Reading a two-helix binder on a 4-vinyl reductase domain

The surface in question is a patch of helices and loops on the 4-vinyl reductase 4VR domain-containing protein from a Thermoproteota archaeon. It mixes greasy leucines and valines with many lysines and arginines, and the loops at one end expose backbone that can hydrogen-bond. The binder is a 65-residue minibinder that lays two helices, joined by a short loop, across this patch.

Target sequence: MSRVDKLKASLVTKALRVAITEDVVPARALRALYPMLYETLPLKEEEKEGYLYALGYQMGRKMEEEFEHIVWKMSKPPLTFKDFMYFFVKGATAVSADKIELEEVREDTAVVVNRTCAYCWGLEGKYSKPVCFYYSGAIAGATEAALGGTAVVEEVDCKAKGNEVCRFKVRYKP
Starting binder sequence: MSDEEVDRLEARVDSAIAALNDYHRNMDPGSEKNMREIRRREAAVLQLEADTYAILTRAQEEAAQ

Predicted structure:
Amino acid sequence: MSRVDKLKASLVTKALRVAITEDVVPARALRALYPMLYETLPLKEEEKEGYLYALGYQMGRKMEEEFEHIVWKMSKPPLTFKDFMYFFVKGATAVSADKIELEEVREDTAVVVNRTCAYCWGLEGKYSKPVCFYYSGAIAGATEAALGGTAVVEEVDCKAKGNEVCRFKVRYKP
Amino acid sequence: MSDEEVDRLEARVDSAIAALNDYHRNMDPGSEKNMREIRRREAAVLQLEADTYAILTRAQEEAAQ
Repeated sequence: MSRVDKLKASLVTKALRVAITEDVVPARALRALYPMLYETLPLKEEEKEGYLYALGYQMGRKMEEEFEHIVWKMSKPPLTFKDFMYFFVKGATAVSADKIELEEVREDTAVVVNRTCAYCWGLEGKYSKPVCFYYSGAIAGATEAALGGTAVVEEVDCKAKGNEVCRFKVRYKP
Repeated sequence: MSDEEVDRLEARVDSAIAALNDYHRNMDPGSEKNMREIRRREAAVLQLEADTYAILTRAQEEAAQ
């Protein structure tokens, strides 16, 4: 896609989503919900990781499938991983109250930063490891729904671990 | 249209969305007044996106002449 066409597509995507949603999900409600899911699940820590990643994966896959039906329902050109990551970050920013950025993107890897992450809100500095497994899964599920193939996402920095941002490394294999 | 001009348009939209997100993140959702305000702000961002789309479309049409 050309630079102009990519921006135009991102604008249509965001505008259509806003026009279709009938109401706003309060950002503070999600900030209560997501950290609570991590903290209150009656599972061992390693089991929480797998469970939340799988749950997020299904949500991310579902959201992307619904999005594609709305935006690309007739004909969609094949997306590269780079183009998908651009659209993902634009869309994720538009539907959340978070500050999400695409810090780096290559042919098969990307780095996504969330500066105001809802998934660990209120957990700043409480853990020795990243905890945003649900969002890591969501990125993977959306990527696989859009492109096929395999995506693995790891949170490498996390505000719950004391970092200034949450940082997600995406690795994609067609 | 130059890549620099496209970058400026994109930055303008991104800045507006960031401002909307900052308001949404900090607002008290228990207030009906705040819920009406967030919807108004979303509509303003939608209008900016539509205006930006029109600018880009017009530039493409002019380049094709």

In the starting design, the binder's first helix sets acidic residues against the target's charge: Asp7 and Glu10 pair with the target's Arg3, and Glu10 and Asp14 with its Lys90. Further along, the binder's Asn21, His24 and Arg25 reach the target's loops. The second helix covers target residues Val4, Leu7, Lys8 and Leu11 with Leu56, Tyr53 and their neighbors. No laboratory data stand behind what follows: the structures and the effects on binding are all computational predictions.

Each variant below makes one edit to the working design, which is the best version so far.

1. The first edit is M27Y, in the loop between the binder's helices. Met27 makes only slight contact with the target's Arg28. The variant is expected to reduce affinity, so the working design stays as it was. Tyr27 adds a light touch on the target's Pro26, but elsewhere the binder's His24 and Ile38 no longer pack on the target's Val24, and Arg39 loses its salt bridge with the target's Asp23. The bulkier ring probably costs more around it than it earns.

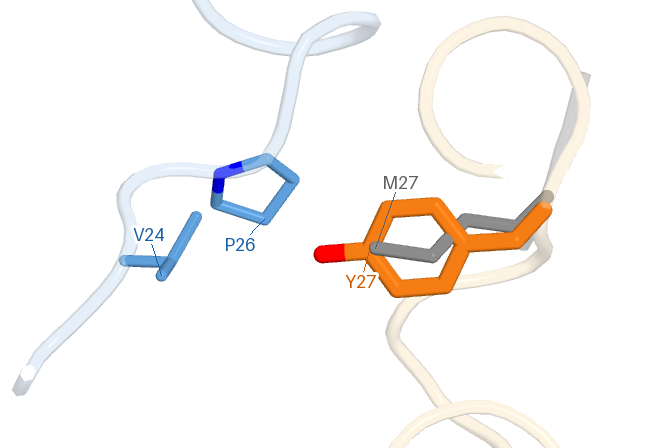
M27Y beside the target's Val24 and Pro26, with the old side chain in gray, the new one in orange and the target's residues in blue. Each close-up shows one of several predicted models, with close polar atoms joined by dashes; a bond that most other predictions lack is treated as absent in the text.

2. Next is I17W, in the middle of the first helix, where Ile17 packs on the target's Lys14 and Thr93. This edit is expected to enhance affinity, and it is carried forward. Trp17 keeps both contacts and adds the target's Ala94. Nearby, the binder's Glu49 gains a salt bridge with the target's Lys14, while Asn21 gives up a hydrogen bond to the backbone of Asp98. A large aromatic side chain likely covers this part of the surface more fully than isoleucine does.

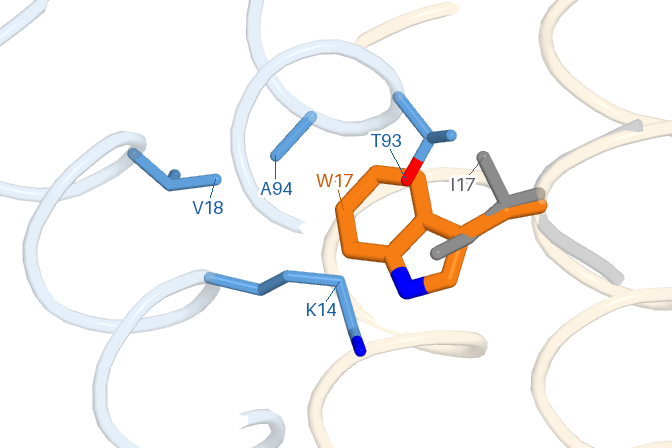
I17W with the target's Lys14, Val18, Thr93 and Ala94.

3. P29Y returns to the binder's loop, where Pro29 rests on the target's Pro26 and Arg28. Affinity is expected to fall sharply, and the working design keeps its proline. Tyr29 holds both contacts and even adds a hydrogen bond to the backbone of the target's Ala27. However, the binder's His24 loses its own hydrogen bond and packing at Ala27, and Met35 comes away from the target's Val24. The larger side chain seems to displace neighbors that matter more.

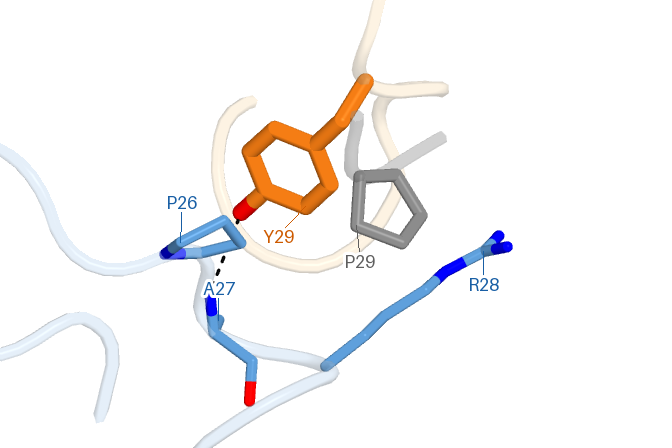
P29Y with the target's Pro26, Ala27 and Arg28.

4. D7G strips the side chain from a first-helix position where Asp7 forms a salt bridge with the target's Arg3. The variant is expected to reduce affinity and is set aside. Gly7 hardly meets Arg3, and the binder's Val6 loses its packing on the target's Leu7. The backbone of the binder's Asp3 does pick up a hydrogen bond to Arg3, but this apparently does not make up for the missing negative charge.

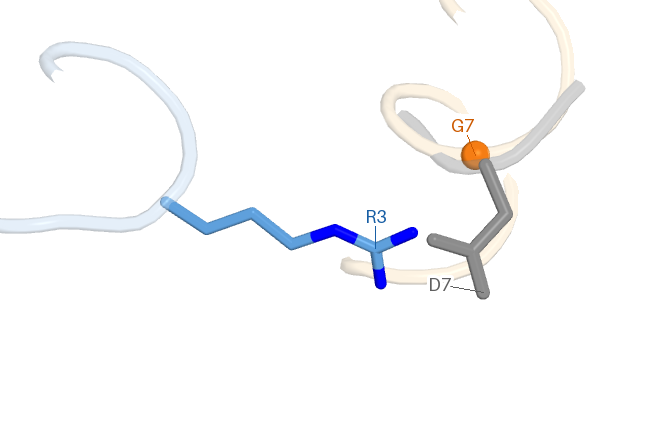
D7G with the target's Arg3.

5. H24K changes a residue near the end of the first helix. His24 hydrogen-bonds to the backbone of the target's Val25 and Ala27 and packs on Pro26, Ala27 and Ala97. With lysine there, the design is expected to reduce affinity, so histidine remains. Lys24 finds no lasting contact with the target, and the binder's Met35 and Ile38 lose some packing too. A long, charged chain is probably a poor substitute for a compact ring in this mostly uncharged corner.

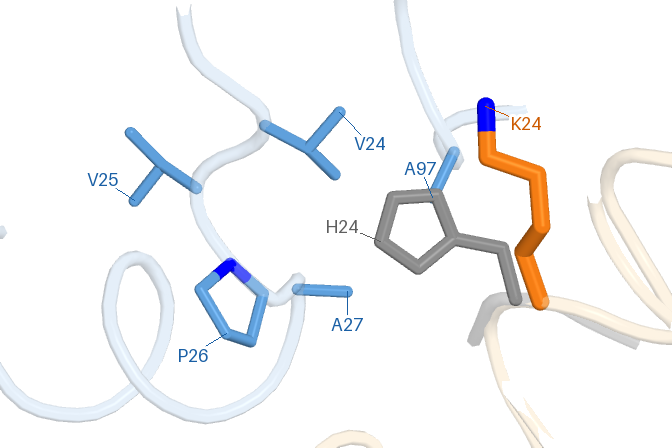
H24K with the target's Val24, Val25, Pro26, Ala27 and Ala97.

6. L56Y sits on the second helix, where Leu56 packs on the target's Val4, Leu7 and Lys8. This substitution is expected to reduce affinity by a wide margin, and Leu56 is retained. The model does not settle on a reliable placement for the variant, so its new contacts cannot be read. One possibility is that tyrosine, larger and more polar, fits poorly where leucine was buried against greasy neighbors.

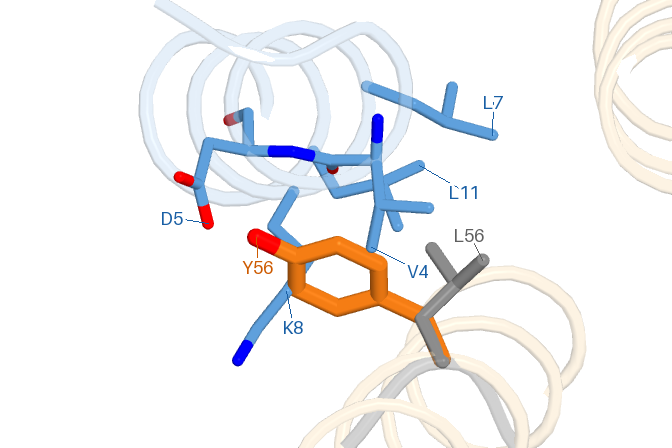
L56Y, laid onto the earlier design's pose, with the target's Val4, Asp5, Leu7, Lys8 and Leu11.

7. H24G goes back to position 24 and removes the side chain altogether, along with the hydrogen bonds and packing described for His24. A large loss of affinity is expected, and the working design is unchanged. Gly24 makes no stable contact with the target. The binder's Arg25 also loses its packing on Lys99 and Thr116, although Asp14 gains a salt bridge with Lys14. With lysine and glycine both falling short, the histidine's own contacts look valuable.

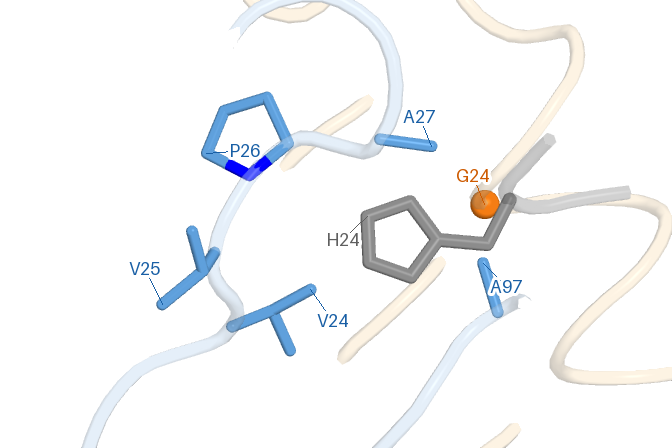
H24G with the target's Val24, Val25, Pro26, Ala27 and Ala97.

8. I38F enlarges a greasy residue on the second helix, where Ile38 packs on the target's Val24. The variant is expected to reduce affinity, and isoleucine stays. Phe38 still packs on Val24, but three other binder residues lose contacts: His24 with Ala27, Pro29 with Arg28 and Met35 with Pro26. The extra bulk may crowd this end of the interface.

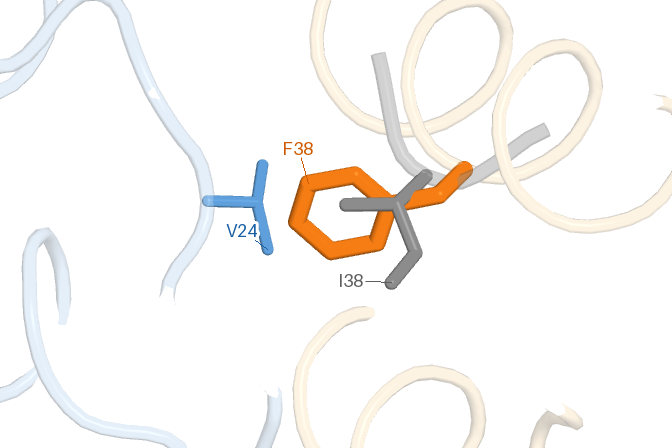
I38F with the target's Val24.

9. E42Q swaps a negative side chain for a neutral one of nearly the same size. On the second helix, Glu42 packs on the target's Val18. This variant is expected to enhance affinity and becomes the working design. Gln42 keeps the same contact, and no other change appears in the interface. A plausible reason is that an uncharged side chain sits more comfortably against a valine.

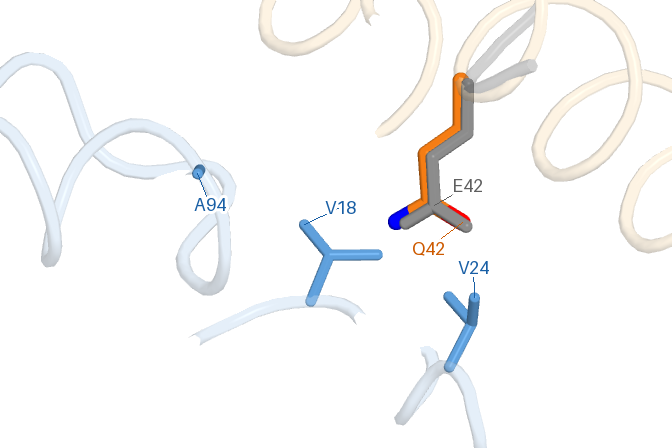
E42Q with the target's Val18, Val24 and Ala94.

10. L46M exchanges one greasy side chain for another on the second helix, where Leu46 packs on the target's Ala15. Affinity is expected to drop, and the leucine is kept. Met46 still packs on Ala15 and adds Val18, which the binder's Trp17 now reaches as well. The contacts, if anything, improve, so they do not explain the result.

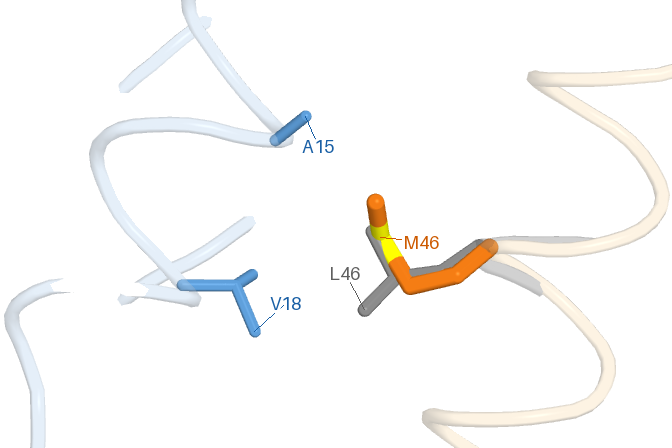
L46M with the target's Ala15 and Val18.

11. Q42H revisits position 42, where Gln42 packs on the target's Val18. The edit is expected to reduce affinity severely, and the glutamine stays in place. His42 packs on Val24 instead, while the binder's Met35 loses its own hold there. Pro29 regains Pro26, but that is small compensation. The ring's different shape seems to trade a useful contact for one already supplied by a neighbor.

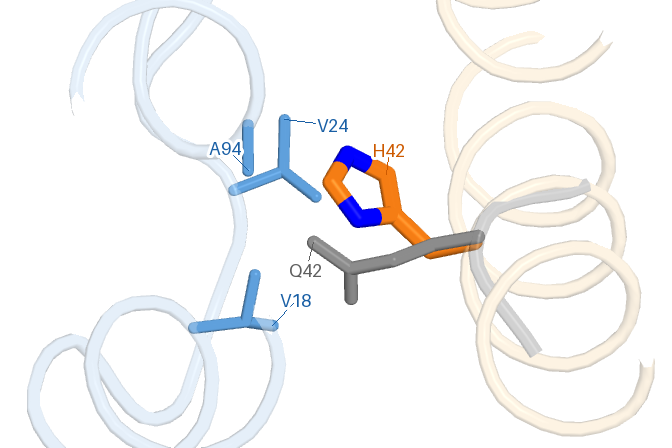
Q42H with the target's Val18, Val24 and Ala94.

12. N26G falls at the end of the first helix, where Asn26 only brushes the target's Arg28. The variant is expected to leave affinity about the same, and the working design is not replaced. The backbone of Gly26 now hydrogen-bonds to Arg28. With so little side-chain contact to lose, a near-neutral result is unsurprising.

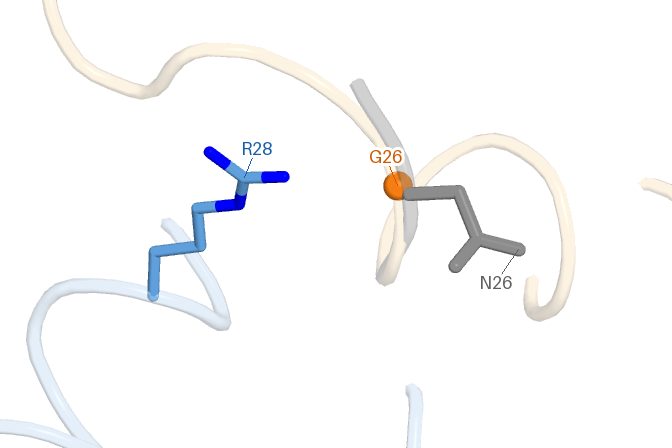
N26G with the target's Arg28.

13. W17V puts a small side chain at position 17, where Trp17 packs on the target's Lys14 and Ala94. It is expected to reduce affinity greatly, so tryptophan stays. Val17 packs only on Thr93, and the binder's Tyr53 loses Leu11. His24 and Pro29 gain packing on Val24 and Pro26, respectively, without rescuing the variant. Together with I17W, this suggests that size counts here.

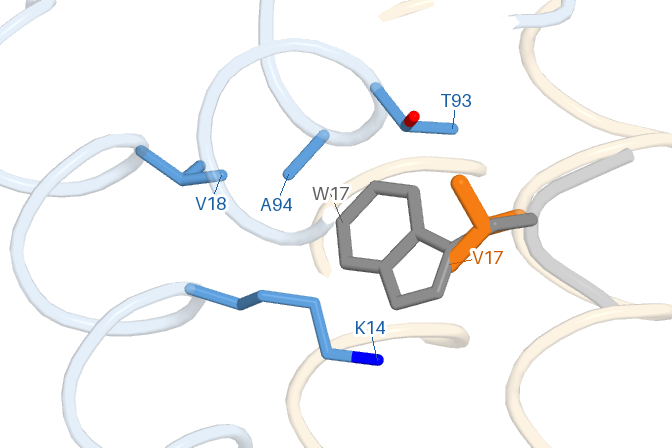
W17V with the target's Lys14, Val18, Thr93 and Ala94.

14. H24Y tries an aromatic replacement for His24, which still holds the backbone of the target's Val25 and Ala27. The outlook is a steep fall in affinity, and histidine is kept once more. Tyr24 preserves the hydrogen bond to Val25 and packs on Val24, Val25 and Ala97, but it loses its link to Ala27 and its packing on Pro26. Lysine, glycine and tyrosine all give up the Ala27 hydrogen bond, which may be part of what histidine contributes.

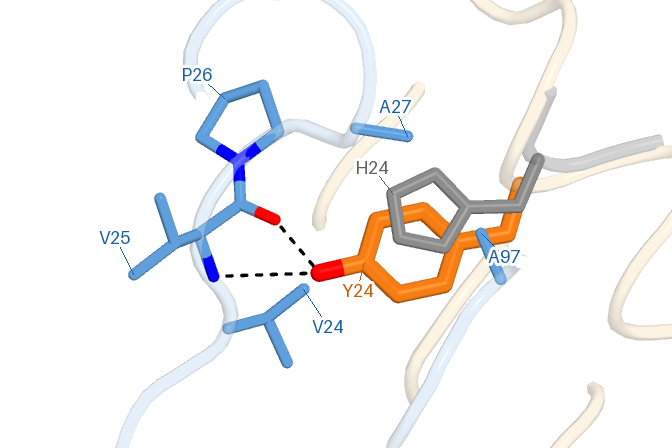
H24Y with the target's Val24, Val25, Pro26, Ala27 and Ala97.

15. L56Y appears again, this time in a working design that carries Gln42. Leu56 has the same partners as before: the target's Val4, Leu7 and Lys8. Once again the edit is expected to reduce affinity by a large amount, and leucine holds its position. No dependable pose emerges here either, so a poor fit for the larger, more polar tyrosine remains only a likely explanation.

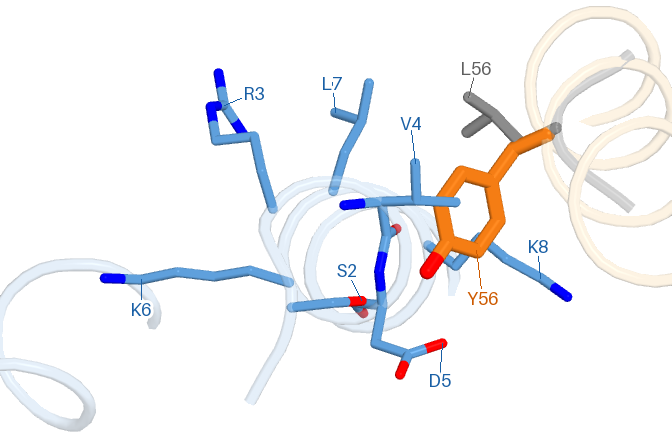
L56Y, laid onto the earlier design's pose, with the target's Ser2, Arg3, Val4, Asp5, Lys6, Leu7 and Lys8.

16. Q60H alters a residue near the far end of the second helix. Gln60 packs on the target's Val4 and hydrogen-bonds to Asp5 and Lys8. The variant is expected to reduce affinity, and the working design keeps glutamine. His60 makes no lasting contact with the target, so the loss of those two polar links is the likely cause.

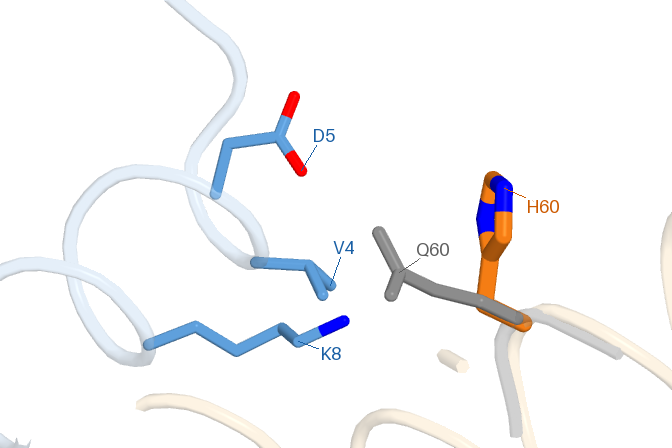
Q60H with the target's Val4, Asp5 and Lys8.

17. V6T replaces a greasy side chain with a slightly polar one of similar size. Val6, on the first helix, packs on the target's Arg3 and Leu7. Affinity is expected to be essentially unchanged, and the edit is not adopted. Thr6 keeps both contacts and adds Val4, which fits with its similar size.

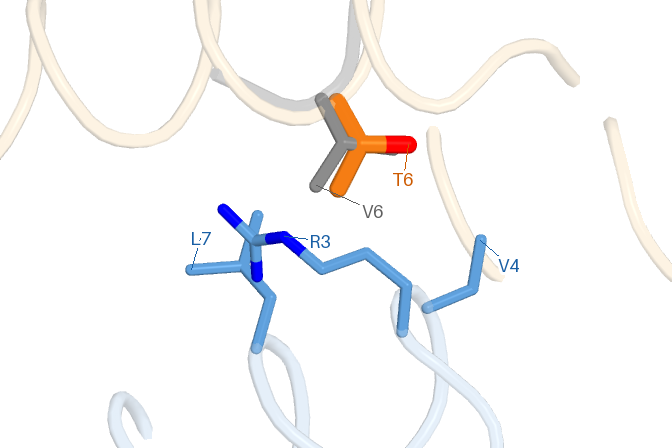
V6T with the target's Arg3, Val4 and Leu7.

18. E49I removes a charge from the second helix, where Glu49 packs on the target's Leu11 and Lys14 and forms a salt bridge with Lys14. The edit is expected to reduce affinity heavily, and glutamate stays. The variant's pose is too uncertain to show what Ile49 touches. Isoleucine cannot form a salt bridge, however, and that loss probably contributes.

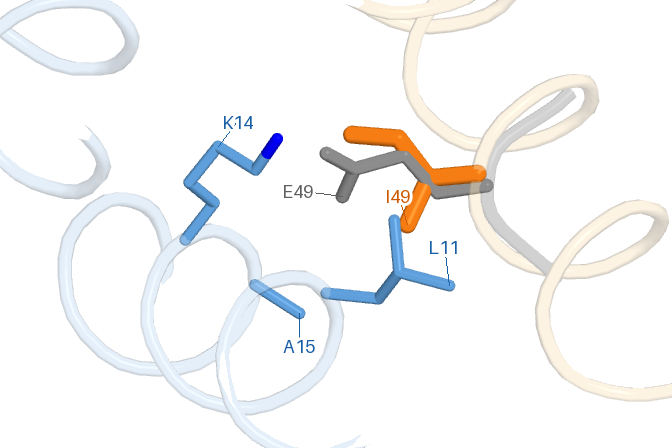
E49I, laid onto the earlier design's pose, with the target's Leu11, Lys14 and Ala15.

19. R25E reverses a charge near the end of the first helix. Arg25 lies close to two like charges on the target, Arg31 and Lys99, yet it packs on both, as well as on Ala97 and Thr116, and hydrogen-bonds to the backbone of Ala97. The variant is expected to reduce affinity drastically, so arginine remains. Its placement is not reliable enough to reveal new contacts. Opposite charges alone would have favored glutamate, so the arginine's packing and hydrogen bond may matter more.

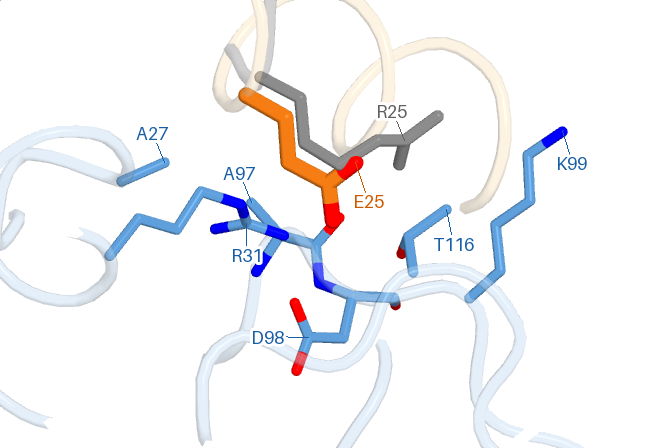
R25E, laid onto the earlier design's pose, with the target's Ala27, Arg31, Ala97, Asp98, Lys99 and Thr116.

The best design overall is therefore the starting binder with two edits, I17W and E42Q. It is expected to bind far more strongly than the starting design.

Final binder sequence: MSDEEVDRLEARVDSAWAALNDYHRNMDPGSEKNMREIRRRQAAVLQLEADTYAILTRAQEEAAQ

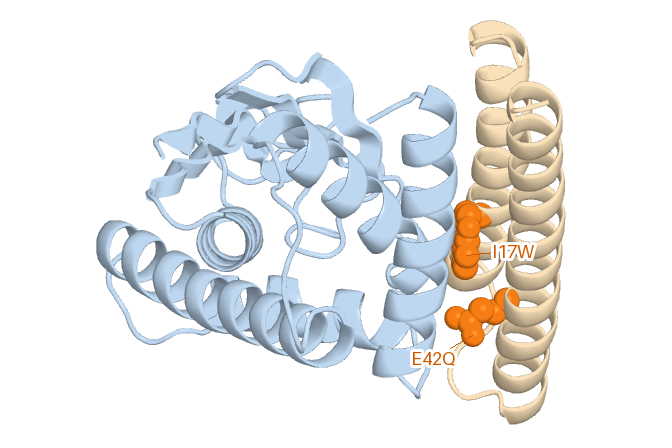
The whole final complex, with the target in pale blue, the binder in pale orange and the side chains that differ from the start as orange spheres.

What does this target want from a binder? At position 17, the predictions favor a large aromatic side chain over isoleucine or valine, set against the target's Lys14 and Ala94. At position 42, they favor neutral glutamine beside Val18: glutamate is weaker and histidine much weaker. Position 24 favors histidine over lysine, glycine and tyrosine, with its links to the loop backbone as the likely reason.

The target's positive charges call for acidic partners where a salt bridge forms, as with the binder's Asp7 at Arg3 and Glu49 at Lys14. Arg25 is a caution against applying that rule everywhere, since a long side chain that packs well can apparently outweigh nearby like charge. On the second helix, the predictions favor leucine at positions 46 and 56, isoleucine at 38 and glutamine at 60. In the connecting loop, they favor keeping Met27 and Pro29 over tyrosine.

Positions 6 and 26 look more forgiving, at least toward the single edit tried at each. The main things to avoid are added bulk around the target's Val24 to Arg28 loop, lost polar links, and the assumption that more contacts mean stronger binding. L46M gains contacts and is still predicted to be weaker.